# Nanobody substitutions against a TusA family sulfurtransferase

The target was a sulfurtransferase TusA family protein from Thalassospira.

Target sequence: MSTSSSDDFDVILDARGLICPMPVLKAKKTLRDVPAGGVLKVMATDPGSVADMKAFCEMTGNRLRSSEKSDDVFIYHIEKVAP

Starting nanobody, numbered sequentially along the chain: QVQLVETGGGLVQPGGSLRLSCTASGFTSPFSFMNWVRQAPGKGLEWLSGINTFNGNTYYADSVKGRFTISRDNAKNTLYLQMNSLQPDDTAVYFCAKGKLRITDSGYPSFYLDYWGQGTQVTVSS

Backbone model:
């Protein structure tokens, strides 16, 4: 059956175990598969990724919908914003 | 309610071609990764191909690359699989499936497959 509708994403990037700056670099590459208005979910374990994702979204104009920590995993939802 | 209905299966001679269709209805979201998966008699599920319905990017398993082509008609909400050079070991039930793209550090892209059609039988035999 379908997954829960409470976790709204189109693409998920599993970047757990990677050290900075690799999670944000892979998120940048992965956004090519996300349509405008679509959502990329990223999972990371390096706490440095919090600052990287925030800065990346500010620099590129993409919206950081959420930035959360759960069980030593940092979870980001990035909305791809049309220019 | 989301429905996926596969059509176009049947009996075909070795070396022949067949085009499968998957008509989707009840979608609540236009964004989707659509996929073809098959199951040969007595075997597990084998993912064959996927397409990003937004940007048209296509993905293929090595086992079918060059013989099978996935495509989509967005206006008709229909997914296609063109199968060429069919051989007896292509005999299987073919499923259309809707999902989300998962990308990892070093692996091939994979898909979470949320919704499945009932499948269409393809039999390749003399």
């Amino acid at each position: 059956m379908s997954t829960s509708s409470s976790d709204d994403f189109d693409v998920i990037l599993d970047a757990r175990g990677l050290i900075c700056p690799m999670p944000v670099l892979k998120a940048k590459k992965t956004l090519r598969d996300v349509p405008a208005g679509g959502v990329l979910k990223v999972m990371a374990t390096d706490p440095g990724s919090v600052a990287d994702m925030k800065a990346f979204c500010e620099m590129t104009g993409n919206r950081l919908r959420s930035s959360e920590k759960s069980d030593d995993v940092f979870i980001y939802h990035i909305e791809k914003v049309a220019p | 309610q989301v429905q996926l209905v596969e059509t176009g299966g049947g009996l075909v001679q070795p070396g022949g071609s067949l085009r499968l269709s998957c008509t989707a209805s009840g979608f609540t979201s236009p964004f989707s990764f659509m996929n073809w998966v098959r199951q040969a008699p007595g075997k597990g599920l084998e993912w064959l191909s996927g397409i990003n319905t937004f940007n048209g990017n296509t993905y293929y398993a090595d086992s079918v690359k060059g013989r099978f082509t996935i495509s989509r008609d967005n206006a008709k909400n229909t997914l296609y699989l063109q199968m060429n050079s069919l051989q007896p070991d292509d005999t299987a039930v073919y499923f259309c499936a809707k999902g989300k793209l998962r990308i990892t550090d070093s692996g091939y892209p994979s898909f979470y497959l949320d919704y499945w059609g009932q499948g269409t039988q393809v039999t390749v035999s003399s």

All structures and outcomes were computed rather than measured, with each substitution judged by its predicted interface.

## Mutant 1: F to L at position 33, Y to H at position 115

Predicted binding was greatly reduced relative to the starting design, which remained the current lead. Binder F33 in CDR1 had rested against target D10 and V11, while binder Y115 had no lasting contact. The mutant could not be placed reliably, and either substitution could have been responsible.

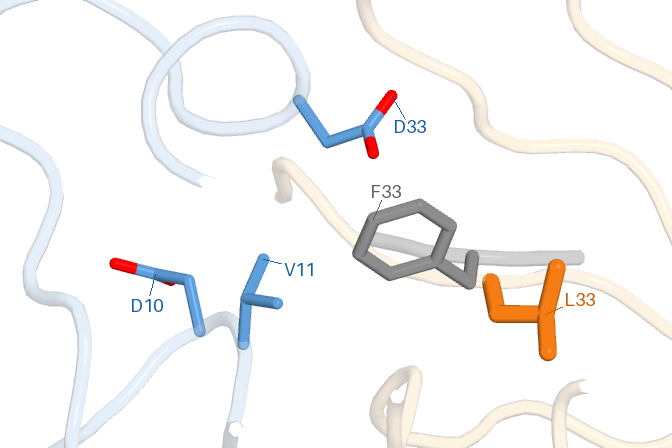
F to L at position 33 near target D10, V11 and D33, with the old side chain gray, the new one orange and target residues blue. Throughout, dashed lines are the polar contacts of just the one model drawn; a bond that most other predictions lack is treated as absent in the text.

## Mutant 2: N to Q at position 55

This substitution was predicted to be severely damaging. Binder N55 in CDR2 had hydrogen-bonded to the backbone of target R32. Glutamine kept the amide but gave no dependable binding mode, suggesting that its extra methylene spoiled a closely spaced bond.

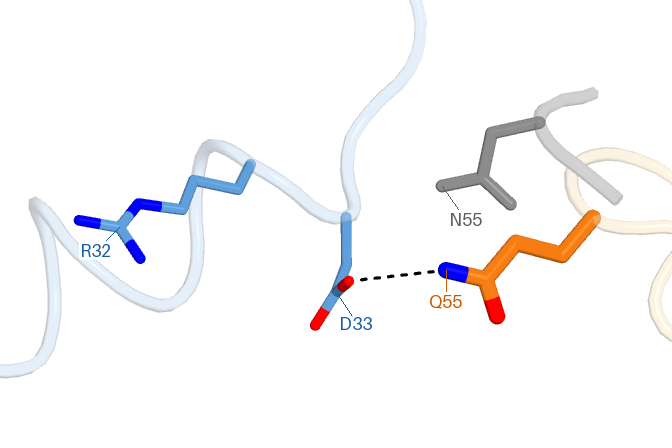
N to Q at position 55, with target R32 and D33.

## Mutant 3: F to Y at position 54, K to V at position 100

The pair came out far behind in the prediction. Binder F54 had lain against target P35, and binder K100 against target F9. Valine may have lacked lysine's reach, but the mutant's placement was uncertain and the two effects could not be separated.

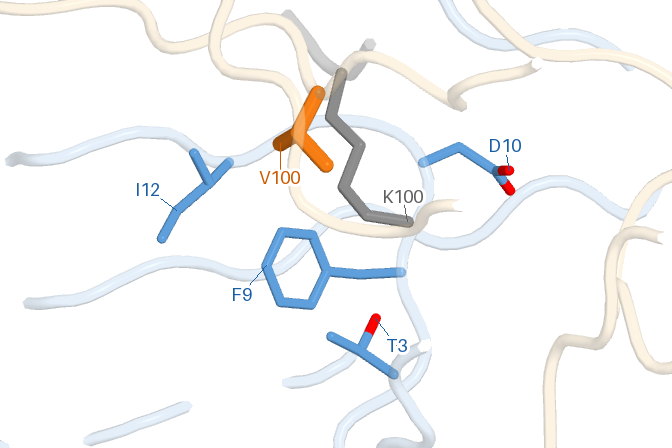
K to V at position 100, with target T3, F9, D10 and I12.

## Mutant 4: S to P at position 32

Predicted binding improved, and this mutant became the current lead. Serine had made no steady contact, whereas proline met target D10 and P35, and neighboring binder F31 let go of P35. The nonpolar ring probably covered this loop surface better than a small hydroxyl group did.

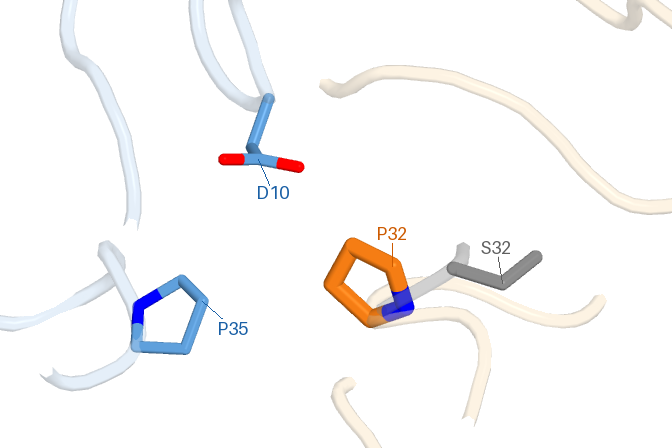
S to P at position 32, with target D10 and P35.

## Mutant 5: P to R at position 32, L to V at position 101

Together these were predicted to destabilize the complex severely, leaving no reliable arrangement. Binder L101 in CDR3 had formed backbone hydrogen bonds with target D10 and I12 while packing against V11 and D33. Valine may have underfilled that space, or arginine may have fitted poorly where proline had met target D10 and P35.

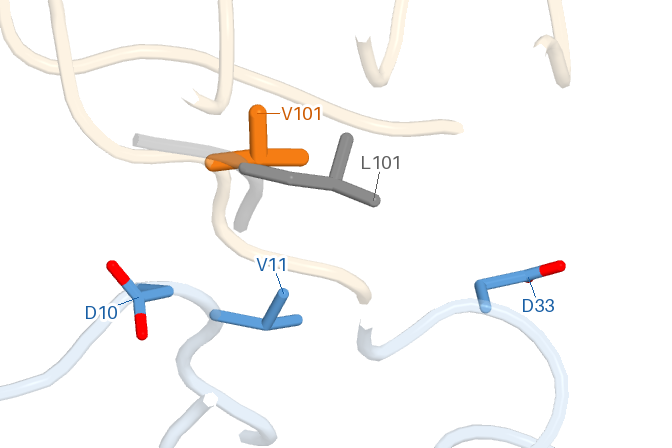
L to V at position 101, with target D10, V11 and D33.

## Mutant 6: Y to S at position 59

The mutant was expected to be a much weaker binder and could not be positioned with confidence. In the current lead, Y59 had only grazed target D33, too little to explain the loss. Its ring may have supported the binder's own structure.

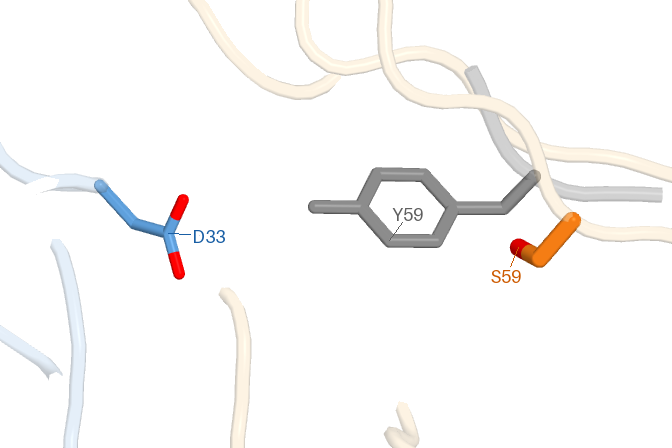
Y to S at position 59, with target D33.

## Mutant 7: T to D at position 104

Aspartate came out ahead in the prediction and joined P32 in the current lead. Threonine had brushed target D14, and aspartate only brushed L13 and D14. However, binder D105 gained a backbone-to-backbone hydrogen bond with target D14. This longer strand pairing may have outweighed two losses: binder K100's bond to the target F9 backbone and binder I103's packing against target T30.

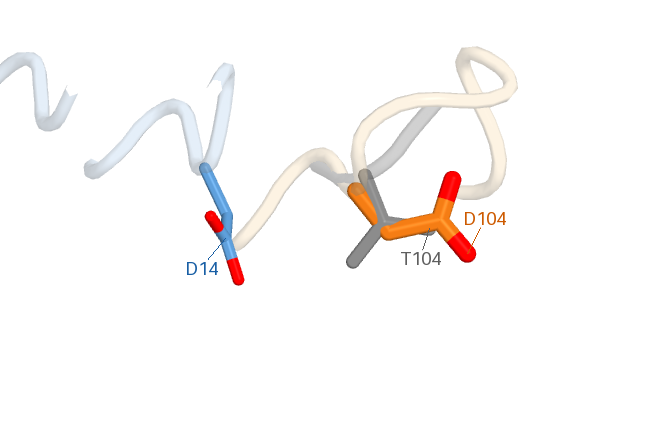
T to D at position 104, with target D14.

## Mutant 8: Y to S at position 59, R to N at position 102

Predicted binding was sharply reduced, with no trustworthy placement. Binder R102 had packed against target I12 and formed a salt bridge with D14, although it lay near the like-charged target R16. Asparagine removed that charge, but its cost was unclear, since serine at binder position 59 had already been very damaging alone.

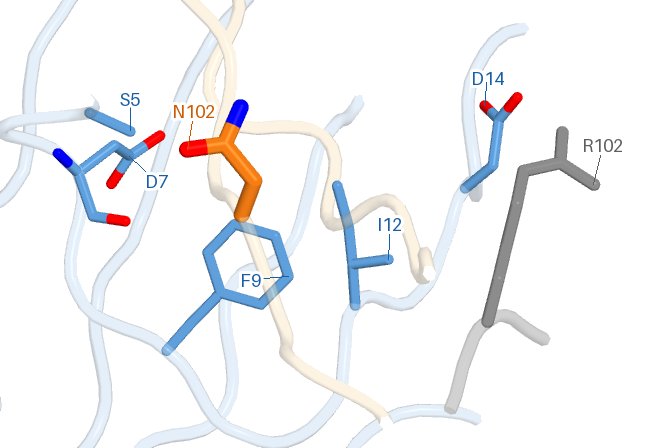
R to N at position 102, overlaid on the lead's pose, with target F9, I12 and D14.

## Mutant 9: D to P at position 105

Proline was predicted to be tolerated, but brought no gain and was not kept. Binder D105 had bonded to the target D14 backbone and leaned on L18. Proline, which has no backbone NH to donate, packed against both residues, perhaps offsetting the lost bond.

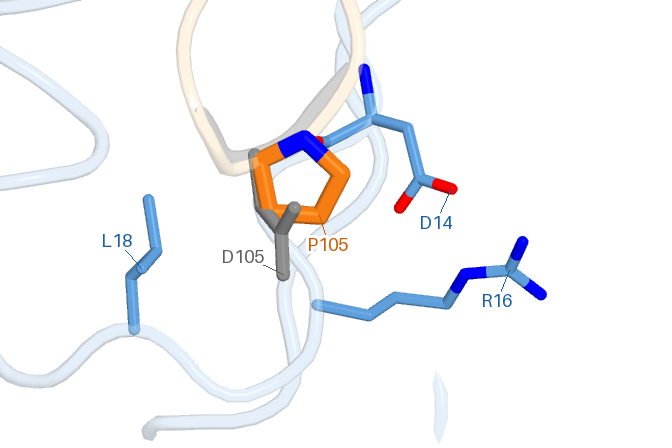
D to P at position 105, with target D14, R16 and L18.

## Mutant 10: F to Y at position 54

Predicted binding was essentially unchanged, and the current lead kept F54. Tyrosine preserved the ring contact with target P35 and also reached V34. This tolerance pointed to valine at binder position 100 as the likelier problem in mutant 3, although the backgrounds differed.

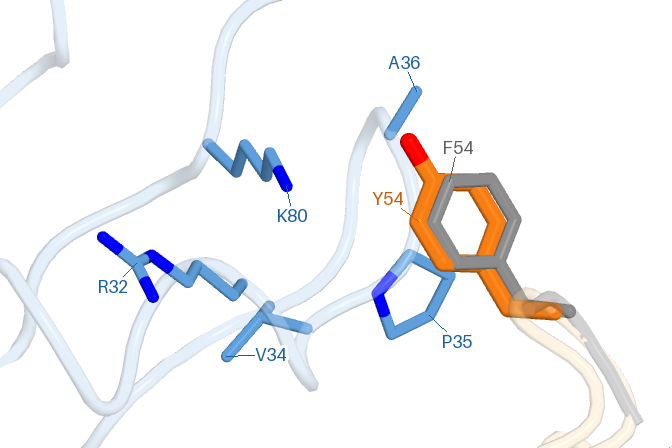
F to Y at position 54, with target R32, V34, P35, A36 and K80.

## Mutant 11: Y to K at position 59, L to F at position 101

The combination was predicted to be highly damaging and yielded no credible docking. Phenylalanine may have crowded target V11 and D33, disturbing the backbone pairing that leucine had made. Binder Y59 had only skimmed target D33, but replacing it had been costly before, so neither substitution could be singled out.

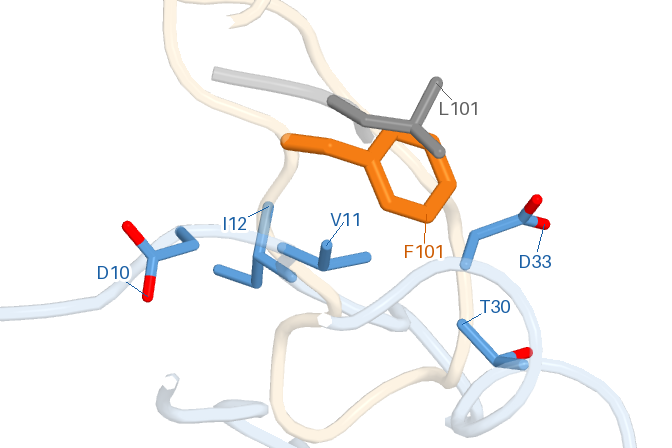
L to F at position 101, overlaid on the lead's pose, with target D10, V11, I12, T30 and D33.

## Mutant 12: K to F at position 98, Y to F at position 115

This mutant fell far behind in the prediction, and its placement was unresolved. Neither original residue had steadily touched the target, so contacts offered no explanation. A change in how the base of CDR3 held the loop was one possibility.

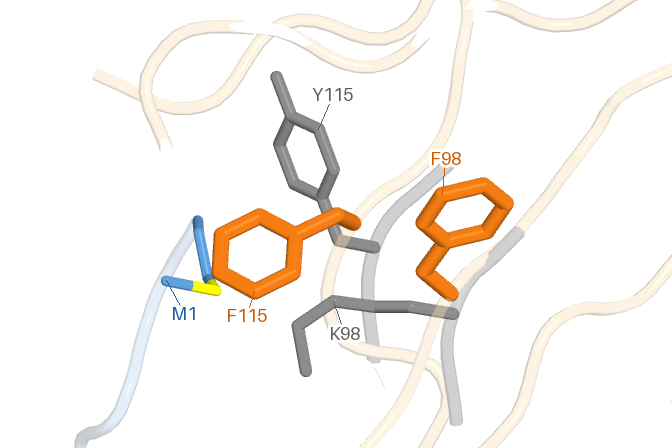
K to F at position 98 and Y to F at position 115, overlaid on the lead's pose, with target M1.

## Mutant 13: P to L at position 32, Y to I at position 112

The pair was predicted to stabilize the complex, and both entered the current lead. Binder P32 had by then packed only against target P35, whereas leucine reached D10 as well. Binder F54 also gained contact with target V34, while binder I112 touched target I12 more lightly than tyrosine had. Better packing around target P35 was a plausible cause, but neither substitution was tested alone.

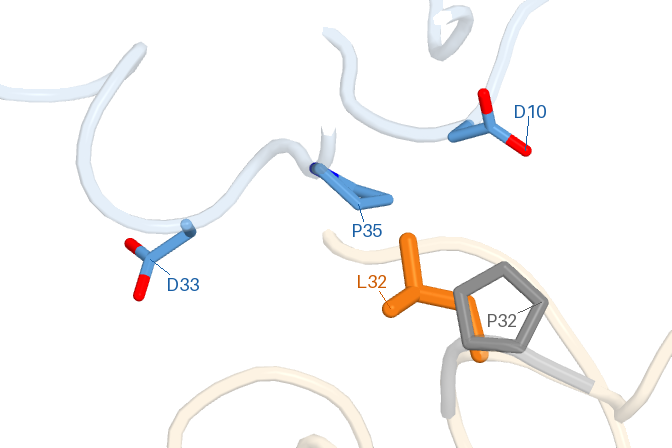
P to L at position 32, with target D10, D33 and P35.

## Mutant 14: D to G at position 104, I to F at position 112

Predicted binding was reduced. Glycine kept a faint contact with target D14 but lost the one with L13, and phenylalanine, like isoleucine, only grazed target I12. Binder I103 regained target T30. These small shifts explained little, though glycine may have loosened the paired stretch of CDR3.

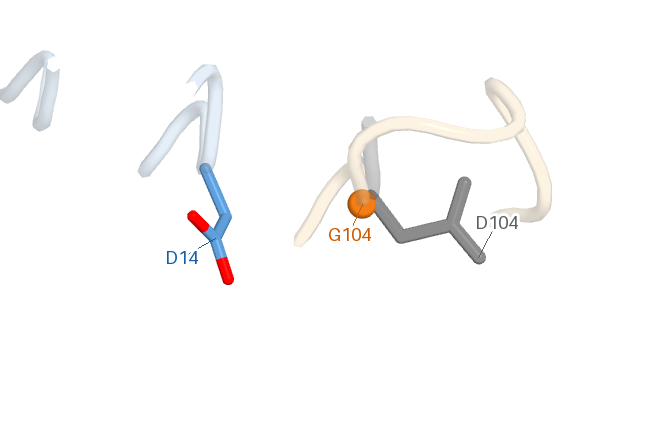
D to G at position 104, with target D14.

## Mutant 15: N to G at position 57, I to T at position 103

A weaker binder was expected from this pair. Glycine lost asparagine's hydrogen bond to target D33, which also lost its packing with binder L101. Threonine kept the backbone bonds to target I12 and D14 and the contact with L13, though with a less hydrophobic side chain. Binder D104 pressed closer to target D14, while binder D105 traded its backbone bond there for a salt bridge with target K26. The gains apparently did not cover the losses.

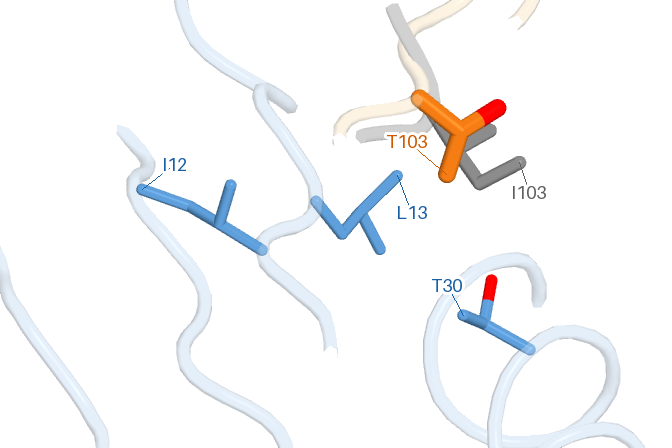
I to T at position 103, with target I12, L13 and T30.

## Mutant 16: L to Q at position 32

Glutamine came out behind in the prediction. Leucine's contacts with target D10 and P35 disappeared, and nothing steady replaced them. As with the original serine, a polar side chain seemed less suited to this patch than a nonpolar one.

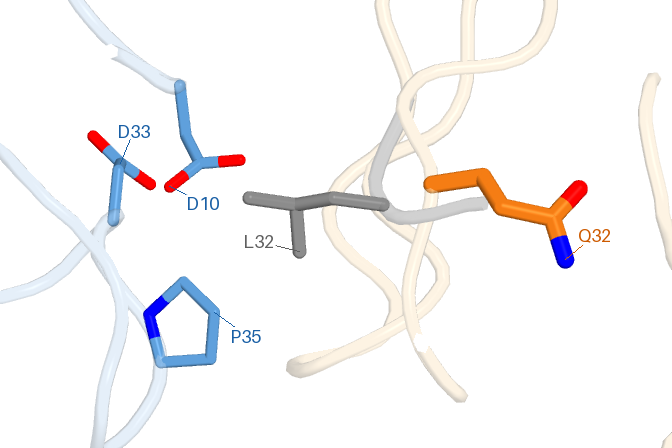
L to Q at position 32, with target D10, D33 and P35.

## Mutant 17: F to G at position 54

Removing the ring was predicted to destabilize the complex greatly. Binder F54 had covered target D33, V34 and P35, and glycine held none of them. Binder F31 also took over target D10 and P35 from binder L32, suggesting that the ring had helped organize CDR1 packing too.

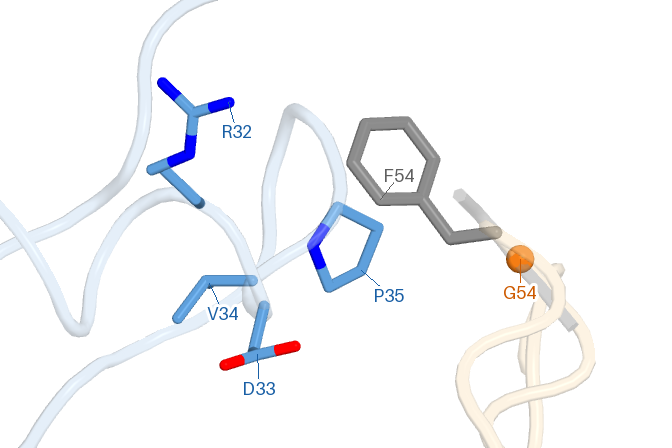
F to G at position 54, with target R32, D33, V34 and P35.

## Mutant 18: L to Y at position 101

Tyrosine was predicted to be severely damaging, and no convincing complex emerged. Leucine had fitted against target V11 and D33 while its backbone paired with D10 and I12. A bulky, polar-tipped ring probably could not do both. A need for leucine's particular shape would also fit the valine and phenylalanine double mutants.

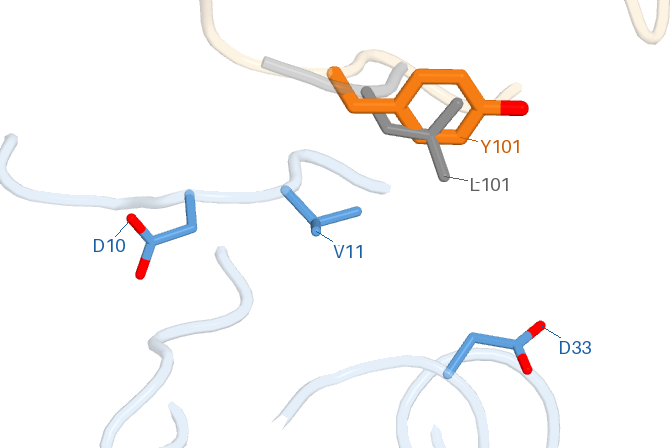
L to Y at position 101, with target D10, V11 and D33.

## The final design

Mutant 13 was the best overall, far ahead of the start in the prediction and with a confidently modelled interface. Relative to the start, it carried S to L at position 32, T to D at position 104 and Y to I at position 112.

Final sequence: QVQLVETGGGLVQPGGSLRLSCTASGFTSPFLFMNWVRQAPGKGLEWLSGINTFNGNTYYADSVKGRFTISRDNAKNTLYLQMNSLQPDDTAVYFCAKGKLRIDDSGYPSFILDYWGQGTQVTVSS

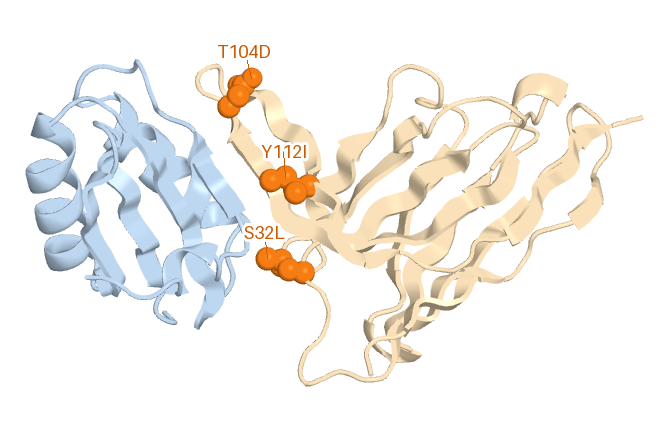
The final complex, with the target pale blue, the binder pale orange and side chains that differ from the start as orange spheres.

## What this target wants from a binder

The predictions favored a CDR3 that ran along the target's strand, with binder L101, I103 and D105 pairing backbone to backbone with target D10, I12 and D14. The best designs had leucine at 101 and aspartate at 104, and proline was tolerated at 105. Binder K100 packed against target F9 and D10, and binder R102 formed a salt bridge with target D14, though neither was changed alone.

Around target P35, the predictions favored a nonpolar side chain at binder position 32 and an aromatic ring at 54. Beside them, the short amides of binder N52, N55 and N57 supplied hydrogen bonds to target R32 and D33.

On their own, the binder residues predicted to be worth avoiding were glutamine at 32 or 55, glycine at 54, serine at 59 and tyrosine at 101. Positions with little or no contact also called for care, since changing 59 alone, or 98 and 115 together, greatly reduced predicted binding.